# Interface mutations in a minibinder directed at dTor_3x33L

The site on dTor_3x33L, a synthetic protein, posed a problem of mixed chemistry. Along one helix, acidic and basic side chains lay beside exposed hydrophobic ones. The helix ended in a short loop that presented polar backbone groups, with further nonpolar surface beyond it. A binder had to cover the oily surface while accommodating the charges and hydrogen-bonding groups around it.

Target sequence: GSSMGKSPTEVLLELIAEASGTTREEVKEKFLKELRKGKSPTEVLLELIAEASGTTKEEVKEKFLKELSFGKSPTEVLLELIAEASGTTKEEVKKKFWKELSL

The starting binder was a helical protein of 87 residues: SEEERIIDRVAEPLLKRFKTPEELRRHFRAIMERRIREAEEALRRARGGSAGDRGEAAVKTADVRLTARVLKRLFRAFVRKLRERGA

Structure prediction before any mutation:
Amino acid sequence: GSSMGKSPTEVLLELIAEASGTTREEVKEKFLKELRKGKSPTEVLLELIAEASGTTKEEVKEKFLKELSFGKSPTEVLLELIAEASGTTKEEVKKKFWKELSL
Amino acid sequence: SEEERIIDRVAEPLLKRFKTPEELRRHFRAIMERRIREAEEALRRARGGSAGDRGEAAVKTADVRLTARVLKRLFRAFVRKLRERGA
Repeated sequence: GSSMGKSPTEVLLELIAEASGTTREEVKEKFLKELRKGKSPTEVLLELIAEASGTTKEEVKEKFLKELSFGKSPTEVLLELIAEASGTTKEEVKKKFWKELSL
Repeated sequence: SEEERIIDRVAEPLLKRFKTPEELRRHFRAIMERRIREAEEALRRARGGSAGDRGEAAVKTADVRLTARVLKRLFRAFVRKLRERGA
């Protein structure tokens, strides 16, 4: 394509918006607001995923750290958590992520 | 703190799987080596110049940094919990 590619974080936020049924603009605004408070991008992404799935941020963070301790990459785990929140397969979410990143 | 409690809960299962700090260190080293190889390969492809290749390199580089931070905290928690158990 002729357009600049999206950043990985931008694509993750769009996938989270789809999972939660909110707009991309609302999710991006919340993300930036939390960053200004000093939270890391990863911490905020996990919190947004927790909201989308209706689980606690503590549970989502615990699962994220556990999966990393057993060898999964952070990006793989984030995509799997998003898939769980949206009720779609991890394969479908992964394919969409890499496709959007390549455009 | 909340983060420390989460780290401790995640470290607890590691005590069942690994008996010594050296066993866990070997496991974490293998993880880090895999993440670094993935990042190095992605960076080589990014020199070829597509936006998709640069995006992948950014993802893999961030994965290395985050994984290192997390595994270091978990290793420290593991050692502390092992000492508490052996006291």

Its first helix lay along the target from Glu58 to Phe70, and its second approached target Ser69 and the loop containing Gly71 and Ser73. Its third reached from target Leu65 and Leu68 across Pro74 and Thr75 to Trp98. All structures and changes in binding described here came from computation, and none was checked by experiment. Each mutant was built on, and compared with, the best binder available at that point, called the working design.

Mutant 1. Introducing Thr61 to Ala into the binder raised its predicted affinity for the target. This position on the third helix made no persistent contact with the target as either residue, and binder Leu74 lost its packing against target Ser69, so the contacts did not account for the gain. Alanine favors a helix more than the β-branched threonine does, and it may have steadied the binder's own fold. The mutation was carried forward.

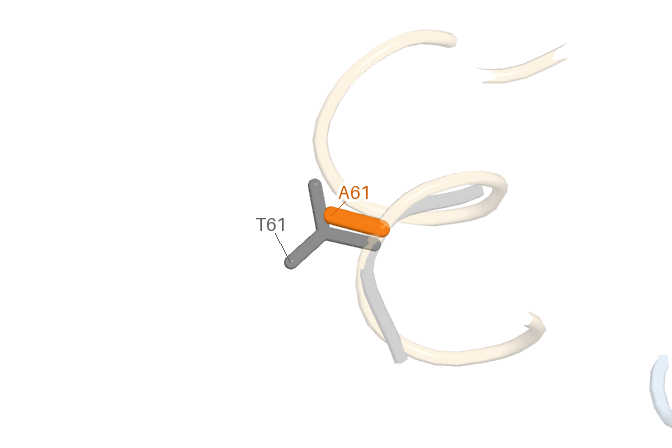
Thr61 to Ala, with no target residue near enough to draw; in the close-ups the old side chain is gray, the new one orange and target residues blue. Dashes in these pictures mark polar contacts in a single prediction; some don't hold up in repeat predictions, and the text doesn't count them.

Mutant 2. With His27 to Phe and Arg35 to Met installed on the second helix, the protein was predicted to be a superior binder. His27 had formed a hydrogen bond to the backbone of target Ser69, whereas Phe27 only grazed that residue. Met35 gave up the arginine's hydrogen bond to the backbone of target Gly71 but still rested against Ser73. Binder Asp63 gained contact with target Ser73, and binder Arg17 lost contact with target Phe70. Hydrogen bonds at an exposed edge compete with water and may have been worth little here, although the two mutations could not be assessed separately. Both entered the working design.

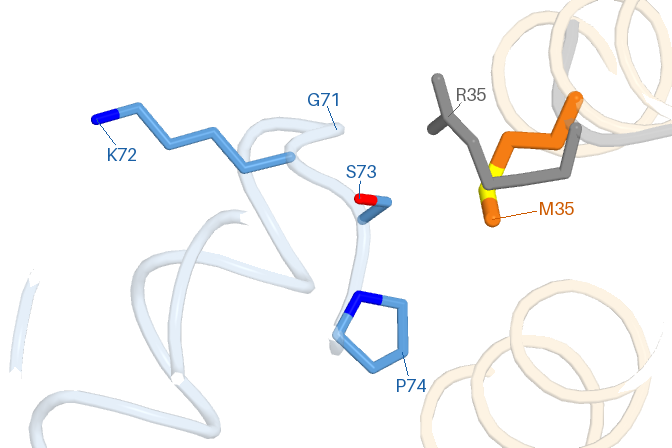
Arg35 to Met beside target Gly71, Lys72, Ser73 and Pro74.

Mutant 3. When the binder acquired Asp63 to Leu, the complex was expected to be much less stable. From the third helix, Asp63 had fitted against target Ser73, Pro74 and Thr75, and had hydrogen-bonded to both the backbone and the side chain of Thr75. The leucine mutant could not be placed reliably on the target. A carboxylate is well suited to the exposed backbone amides at the start of a helix, and leucine, though similar in shape, probably left those groups without a partner. Asp63 was retained.

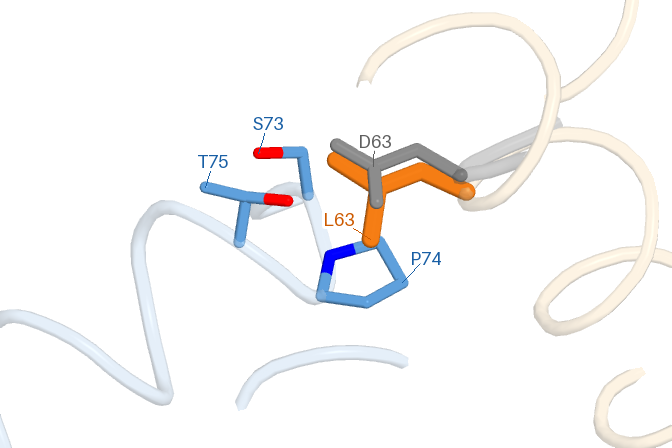
Asp63 to Leu, overlaid on the earlier design's pose, with target Ser73, Pro74 and Thr75.

Mutant 4. Incorporating Phe27 to Asp reduced the computed affinity. Both side chains made only marginal contact with target Ser69, and binder Arg17 regained its contact with target Phe70, so the interface offered no direct explanation. Aspartate is a poor helix former and is costly to shield from water, either of which may have mattered at this position on the second helix. The mutation was discarded.

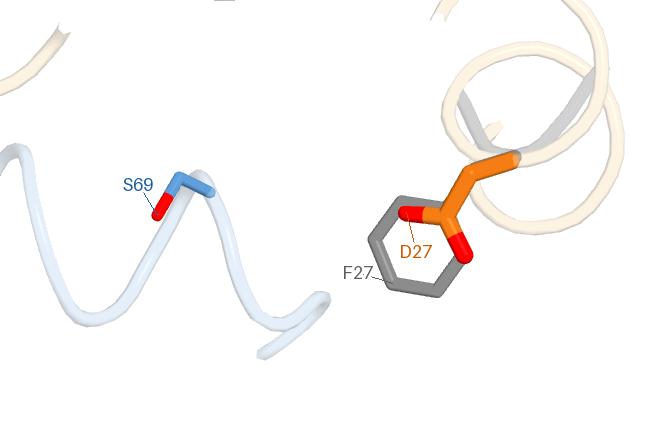
Phe27 to Asp next to target Ser69.

Mutant 5. Evaluation of Val10 to Lys gave much poorer predicted binding to the target. Val10, on the first helix, had nestled against target Glu62, Leu65 and Lys66, and the mutant yielded no dependable binding geometry. Although a lysine might in principle have paired with Glu62, it also brought a long, positively charged side chain to Leu65 and Lys66. The position appeared better suited to a compact hydrophobic group, and valine was kept.

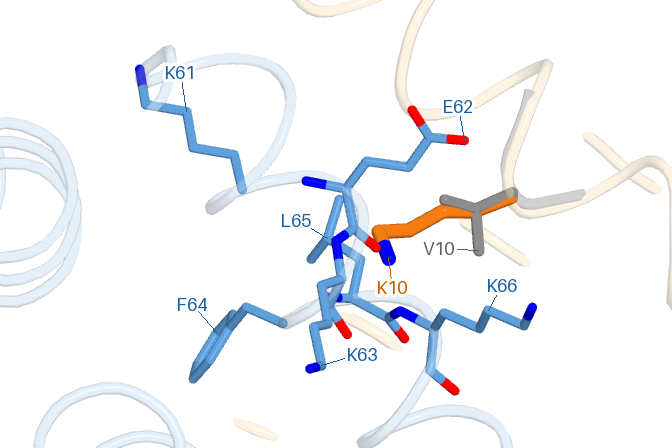
Val10 to Lys, overlaid on the earlier design's pose, with target residues Lys61 through Lys66.

Mutant 6. Introducing Arg9 to His together with Phe27 to His lowered the predicted affinity. On the first helix, His9 still touched target Glu62 but lacked the salt bridge that arginine had made to it. His27 recovered its original hydrogen bond to the backbone of target Ser69. Elsewhere, binder Arg17 gained contact with target Phe70 and binder Leu66 lost contact with target Phe64. Replacing arginine with a shorter, mostly neutral side chain was a plausible cause, but the reversion at position 27 may also have contributed. Neither mutation was adopted.

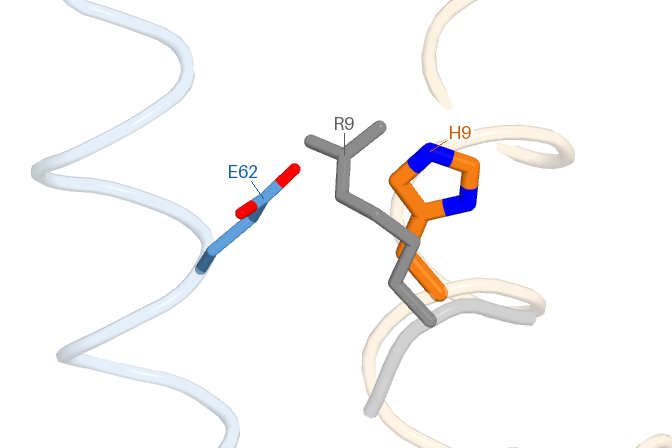
Arg9 to His facing target Glu62.

Mutant 7. Carrying Glu2 to Gln and Thr67 to Tyr, the protein was modelled as an inferior binder. Gln2, at the start of the first helix, replaced a repulsive approach to target Glu58 with a hydrogen bond. On the third helix, Thr67 had only brushed target Leu68 and Pro74. Tyr67 lay against both of these and Gly71, and hydrogen-bonded to the backbone of Leu68 and Gly71. Binder Arg17 also gained target Phe70, while binder Asp63 lost its contact with target Ser73. The bulky ring may have disturbed the fit around the loop, but this largely richer set of contacts did not explain the decline. The working design was unchanged.

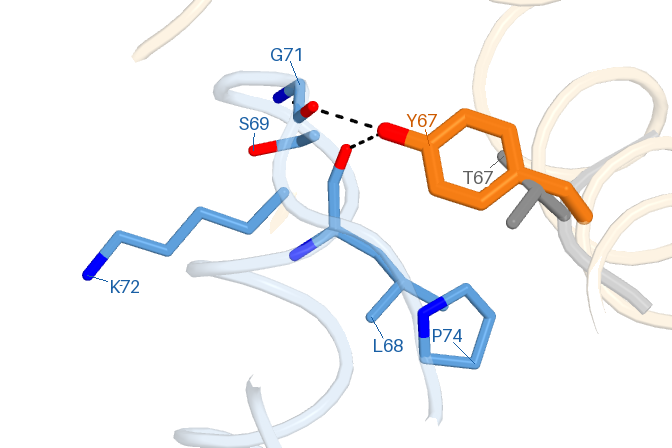
Thr67 to Tyr among target Leu68, Ser69, Gly71, Lys72 and Pro74.

Mutant 8. Once the binder had taken on Phe27 to Met and Leu74 to Tyr, the predicted complex was far less stable. Phe27 had lain at the margin of target Ser69, and Leu74, on the third helix, had lightly touched target Leu65 and Ser69. No trustworthy arrangement of the complex emerged. Since neither original residue had much contact to lose, crowding by the tyrosine or altered packing between the binder's helices seemed a more likely cause. Both mutations were dropped.

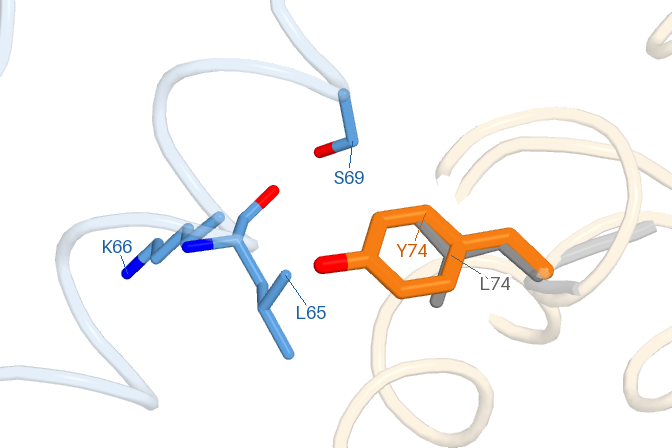
Leu74 to Tyr, overlaid on the earlier design's pose, with target Leu65, Lys66 and Ser69.

Mutant 9. Incorporating Phe28 to Leu and Thr67 to Pro sharply reduced the expected affinity. Phe28, on the second helix, had skimmed target Ser69, and Thr67 had skimmed target Leu68 and Pro74. The mutant's position on the target was left uncertain. Proline lacks the amide hydrogen needed within a helix, and it may have bent the third helix close to binder Asp63, Leu66 and Val70. An effect of the smaller residue at position 28 could not be excluded, and the pair was rejected.

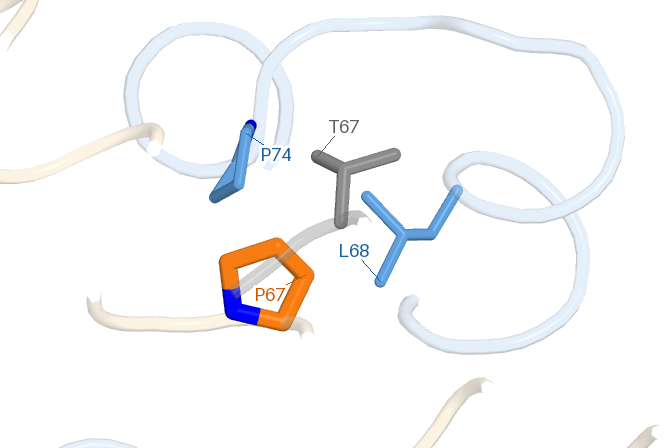
Thr67 to Pro near target Leu68 and Pro74.

Mutant 10. Assessment of Val70 to Asp and Leu71 to Thr, both on the third helix, pointed to poorer computed binding. Asp70 stayed against target Leu65 and Leu68, as valine had, while Thr71 lost the leucine's faint contact with target Leu68 and Ser69. Binder Ile7 left target Leu65 and binder Asp63 left target Ser73, although binder Arg17 gained target Phe70. A carboxylate pressed against leucines gives up water without finding a polar partner, which offered a likely reason, though the threonine may have shared the blame. The hydrophobic residues were retained.

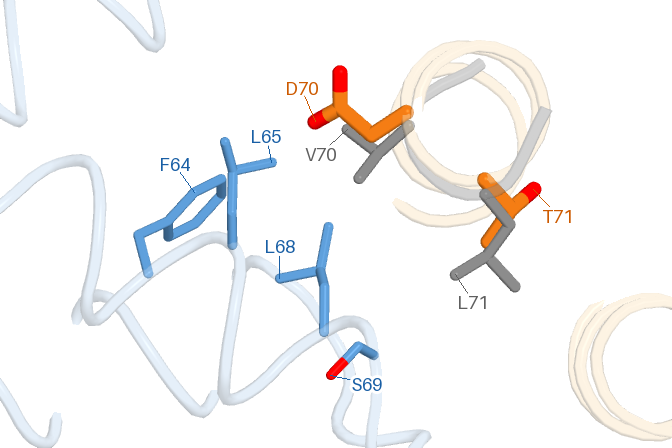
Val70 to Asp and Leu71 to Thr opposite target Phe64, Leu65, Leu68 and Ser69.

Mutant 11. Introducing Arg9 to Gln and Leu74 to Ile greatly lowered the predicted affinity, and no binding mode could be assigned with confidence. Glutamine could not reproduce the salt bridge from Arg9 to target Glu62. Isoleucine placed a β-branched side chain in the third helix, where leucine had just reached target Leu65 and Ser69. Either change could have been responsible, since both positions had also been altered in earlier unfavorable pairs. Neither was carried forward.

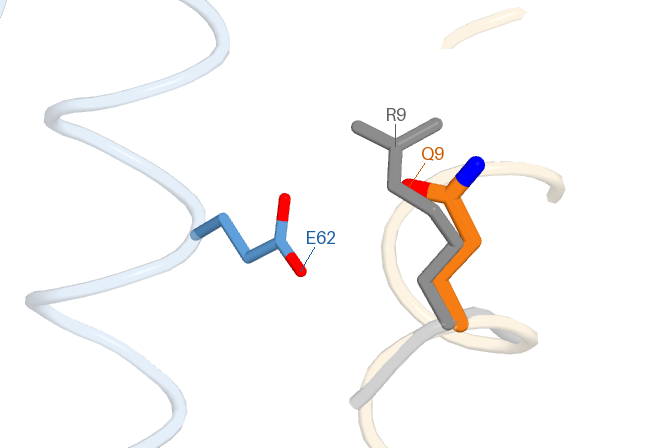
Arg9 to Gln, overlaid on the earlier design's pose, with target Glu62.

Mutant 12. With Pro13 to Glu in place, the protein was predicted to be a far superior binder. Pro13, within the first helix, had no lasting contact with the target, and Glu13 came only into slight contact with target Lys66. Binder Arg17 regained target Phe70, and binder Val10 lost target Glu62. The Arg17 contact had also returned in several unfavorable mutants, so it was unlikely to explain so large a gain. More probably, removing proline allowed a more regular helix, with some help from a negative charge near Lys66. This mutant became the working design.

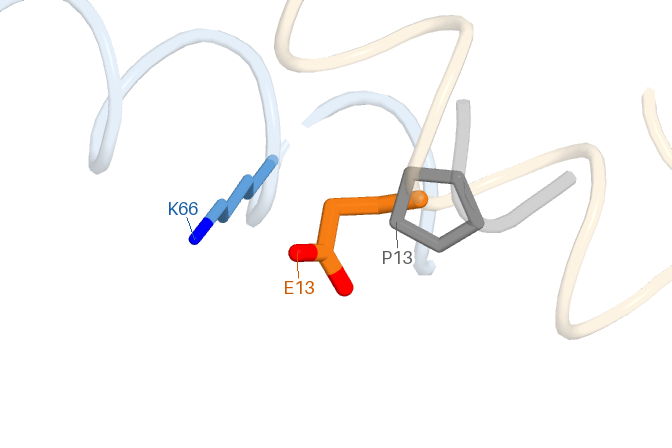
Pro13 to Glu near target Lys66.

Mutant 13. When Asp63 to Met was made in the binder, the computed complex was much less stable and its geometry could not be established. Methionine is more flexible than the leucine tested earlier, but it likewise could not replace the aspartate's hydrogen bonds to target Thr75. The agreement between the two single mutants suggested that nonpolar contact with target Ser73, Pro74 and Thr75 was no substitute for polar pairing. Asp63 again remained.

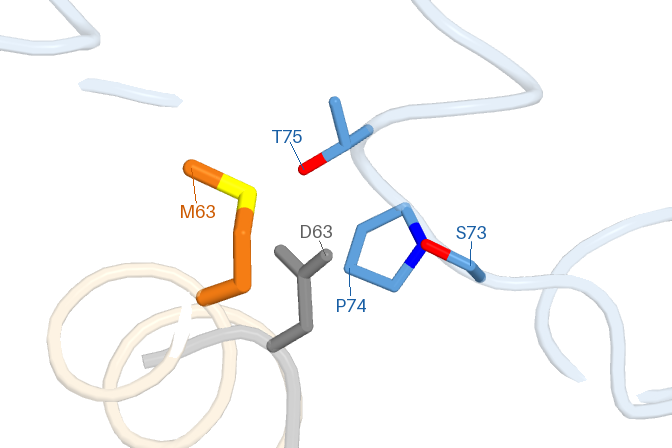
Asp63 to Met with target Ser73, Pro74 and Thr75.

Mutant 14. Incorporating Arg9 to Glu and Glu56 to Met caused a large fall in predicted affinity. At position 9, the salt bridge to target Glu62 gave way to an encounter between negative charges. On the third helix, Met56 lay against target Trp98 just as the glutamate had. The charge reversal was the more evident chemical defect, although it was not tested alone. Both mutations were set aside.

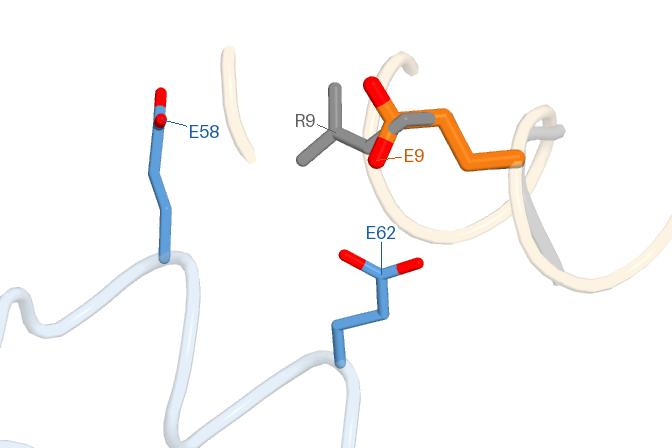
Arg9 to Glu facing target Glu58 and Glu62.

Mutant 15. Evaluation of Ile7 to Val and Arg9 to Ile on the first helix gave weaker predicted binding. Ile7 had been seated against target Leu65, which the shorter valine scarcely reached. Ile9 kept contact with target Glu62 but could not form a salt bridge, and binder Glu3 came unfavorably close to target Glu43. The decline was consistent with the loss of both hydrophobic packing and charge pairing, in unknown proportions. The working design kept Ile7 and Arg9.

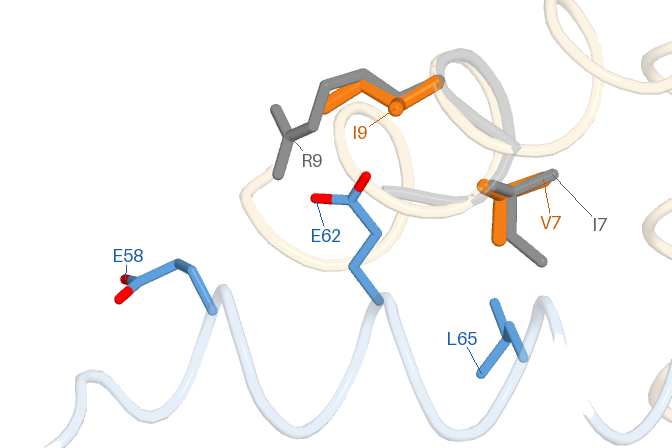
Arg9 to Ile and Ile7 to Val with target Glu58, Glu62 and Leu65.

Mutant 16. Introducing Val10 to Ala lowered the expected affinity severely. Valine had been in contact with target Leu65 and Lys66, and the alanine mutant had no well-defined placement on the target. Alanine added neither charge nor bulk, so the loss of hydrophobic filling was the simplest interpretation. Taken with the lysine mutant, this suggested that position 10 needed both nonpolar character and sufficient volume. Valine was retained.

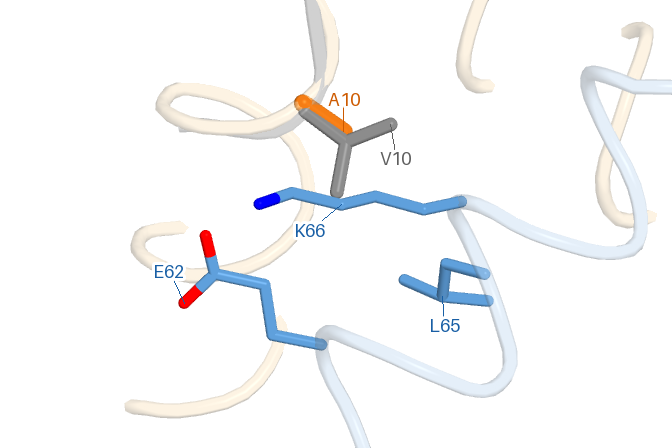
Val10 to Ala, overlaid on the earlier design's pose, with target Glu62, Leu65 and Lys66.

Mutant 17. With Glu3 to Ser and Val64 to Ala installed, the protein was computed to be a better binder. Neither position, on the first and third helices respectively, held a consistent contact with the target before or after, so the contacts left the gain unexplained. Serine removed a charge that had approached target Glu43 in some other models, and alanine may have favored the helix next to binder Asp63. The two mutations were carried forward together, without credit to either one.

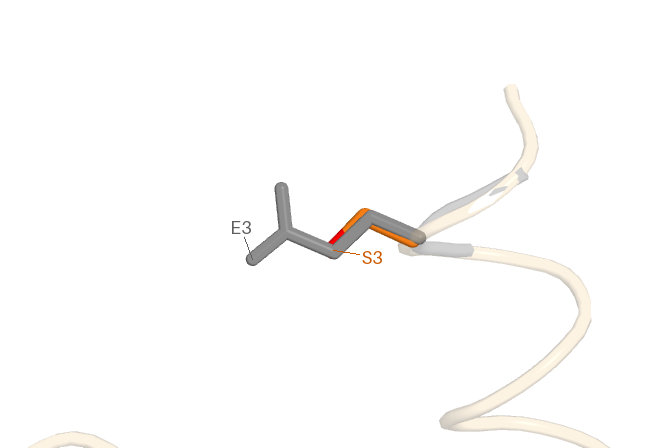
Glu3 to Ser, with no target residue close enough to be drawn.

Mutant 18. After the binder acquired Arg17 to Val and Glu56 to Met, the complex was predicted to be less stable. Arg17, on the first helix, had by then been hydrogen-bonded to target Ser69 as well as lying against Phe70, and valine kept neither interaction. Met56 again preserved the contact with target Trp98. Binder Phe27 gained contact with target Phe70, while binder Arg9 packed less closely with target Glu62. Valine may have been too short for its position, but the methionine's share was unresolved. The pair was not kept.

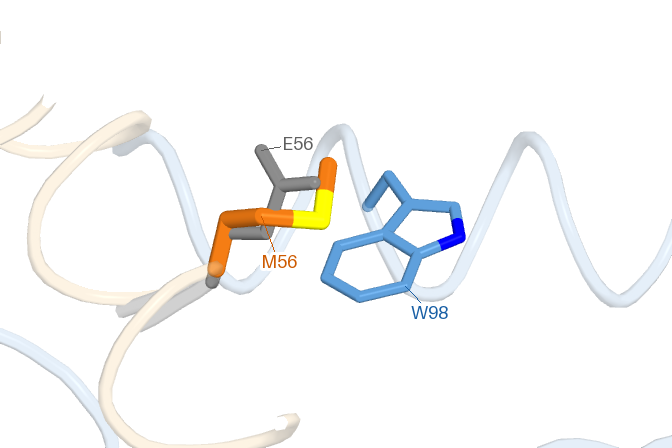
Glu56 to Met against target Trp98.

Mutant 19. Incorporating Glu2 to Leu and Arg17 to Leu left the predicted affinity about the same. Glu2 had been both close to the like-charged target Glu58 and salt-bridged to target Lys61, so withdrawing from them may have removed offsetting effects. Leu17 lost the hydrogen bond to target Ser69 but, unlike valine, still reached Phe70. Binder Ile6 gained target Leu65, binder Phe27 gained target Phe70, and binder Arg9 again lost its packing with target Glu62. Nonpolar reach may have mattered more than charge at position 17, although compensation between the mutations was also possible. The working design stood.

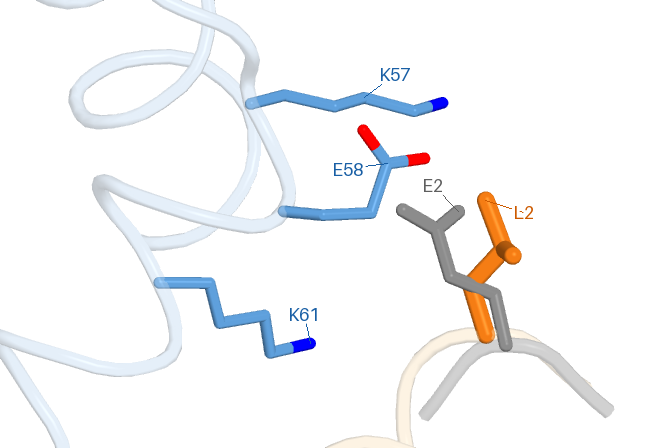
Glu2 to Leu near target Lys57, Glu58 and Lys61.

The best design overall was mutant 17, which combined Glu3 to Ser, Pro13 to Glu, His27 to Phe, Arg35 to Met, Thr61 to Ala and Val64 to Ala. It was predicted to bind far better than the starting protein, and its interface was modelled with confidence.

Final sequence: SESERIIDRVAEELLKRFKTPEELRRFFRAIMERMIREAEEALRRARGGSAGDRGEAAVKAADARLTARVLKRLFRAFVRKLRERGA

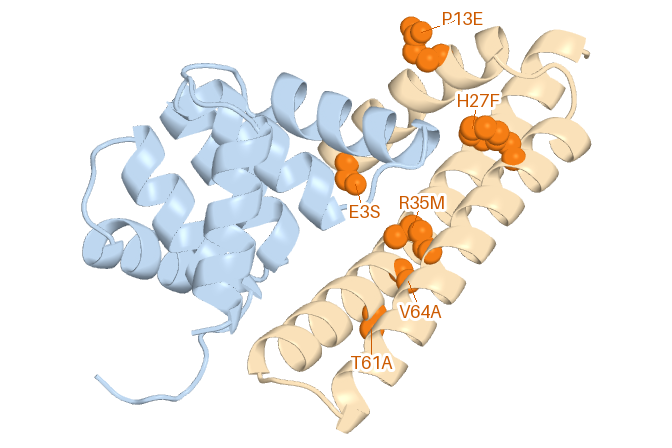
The final complex, with the target pale blue, the binder pale orange and side chains that differ from the start shown as orange spheres.

The predictions favored a binder that matched each part of the site with its own kind of side chain. The clearest preferences, each supported by single mutants, were for Asp63 to hydrogen-bond with target Thr75 and for the compact, hydrophobic Val10 against target Leu65 and Lys66. Paired mutations supported a long cation at position 9, where arginine bridged target Glu58 and Glu62 in the final model. They also supported hydrophobic Ile7 and Val70 over the target's leucines, and a side chain at position 17 long enough to reach target Phe70. Binder Ile6, Ile31, Val59 and Leu66 supplied further nonpolar contact but were not varied, with Val59 meeting target Pro8, Thr75, Phe97 and Trp98.

The changes to avoid, by the same predictions, were a nonpolar residue at binder position 63, a charged or undersized one at 10, and aspartate at 27. Less certainly, they included loss of the positive charge at 9, an acid against the target's leucines, and replacement of Leu74. Additional hydrogen bonds did not in themselves improve predicted binding. Several gains came instead at positions with little or no target contact, where replacing proline or β-branched residues with better helix formers may have helped hold the existing interface in place.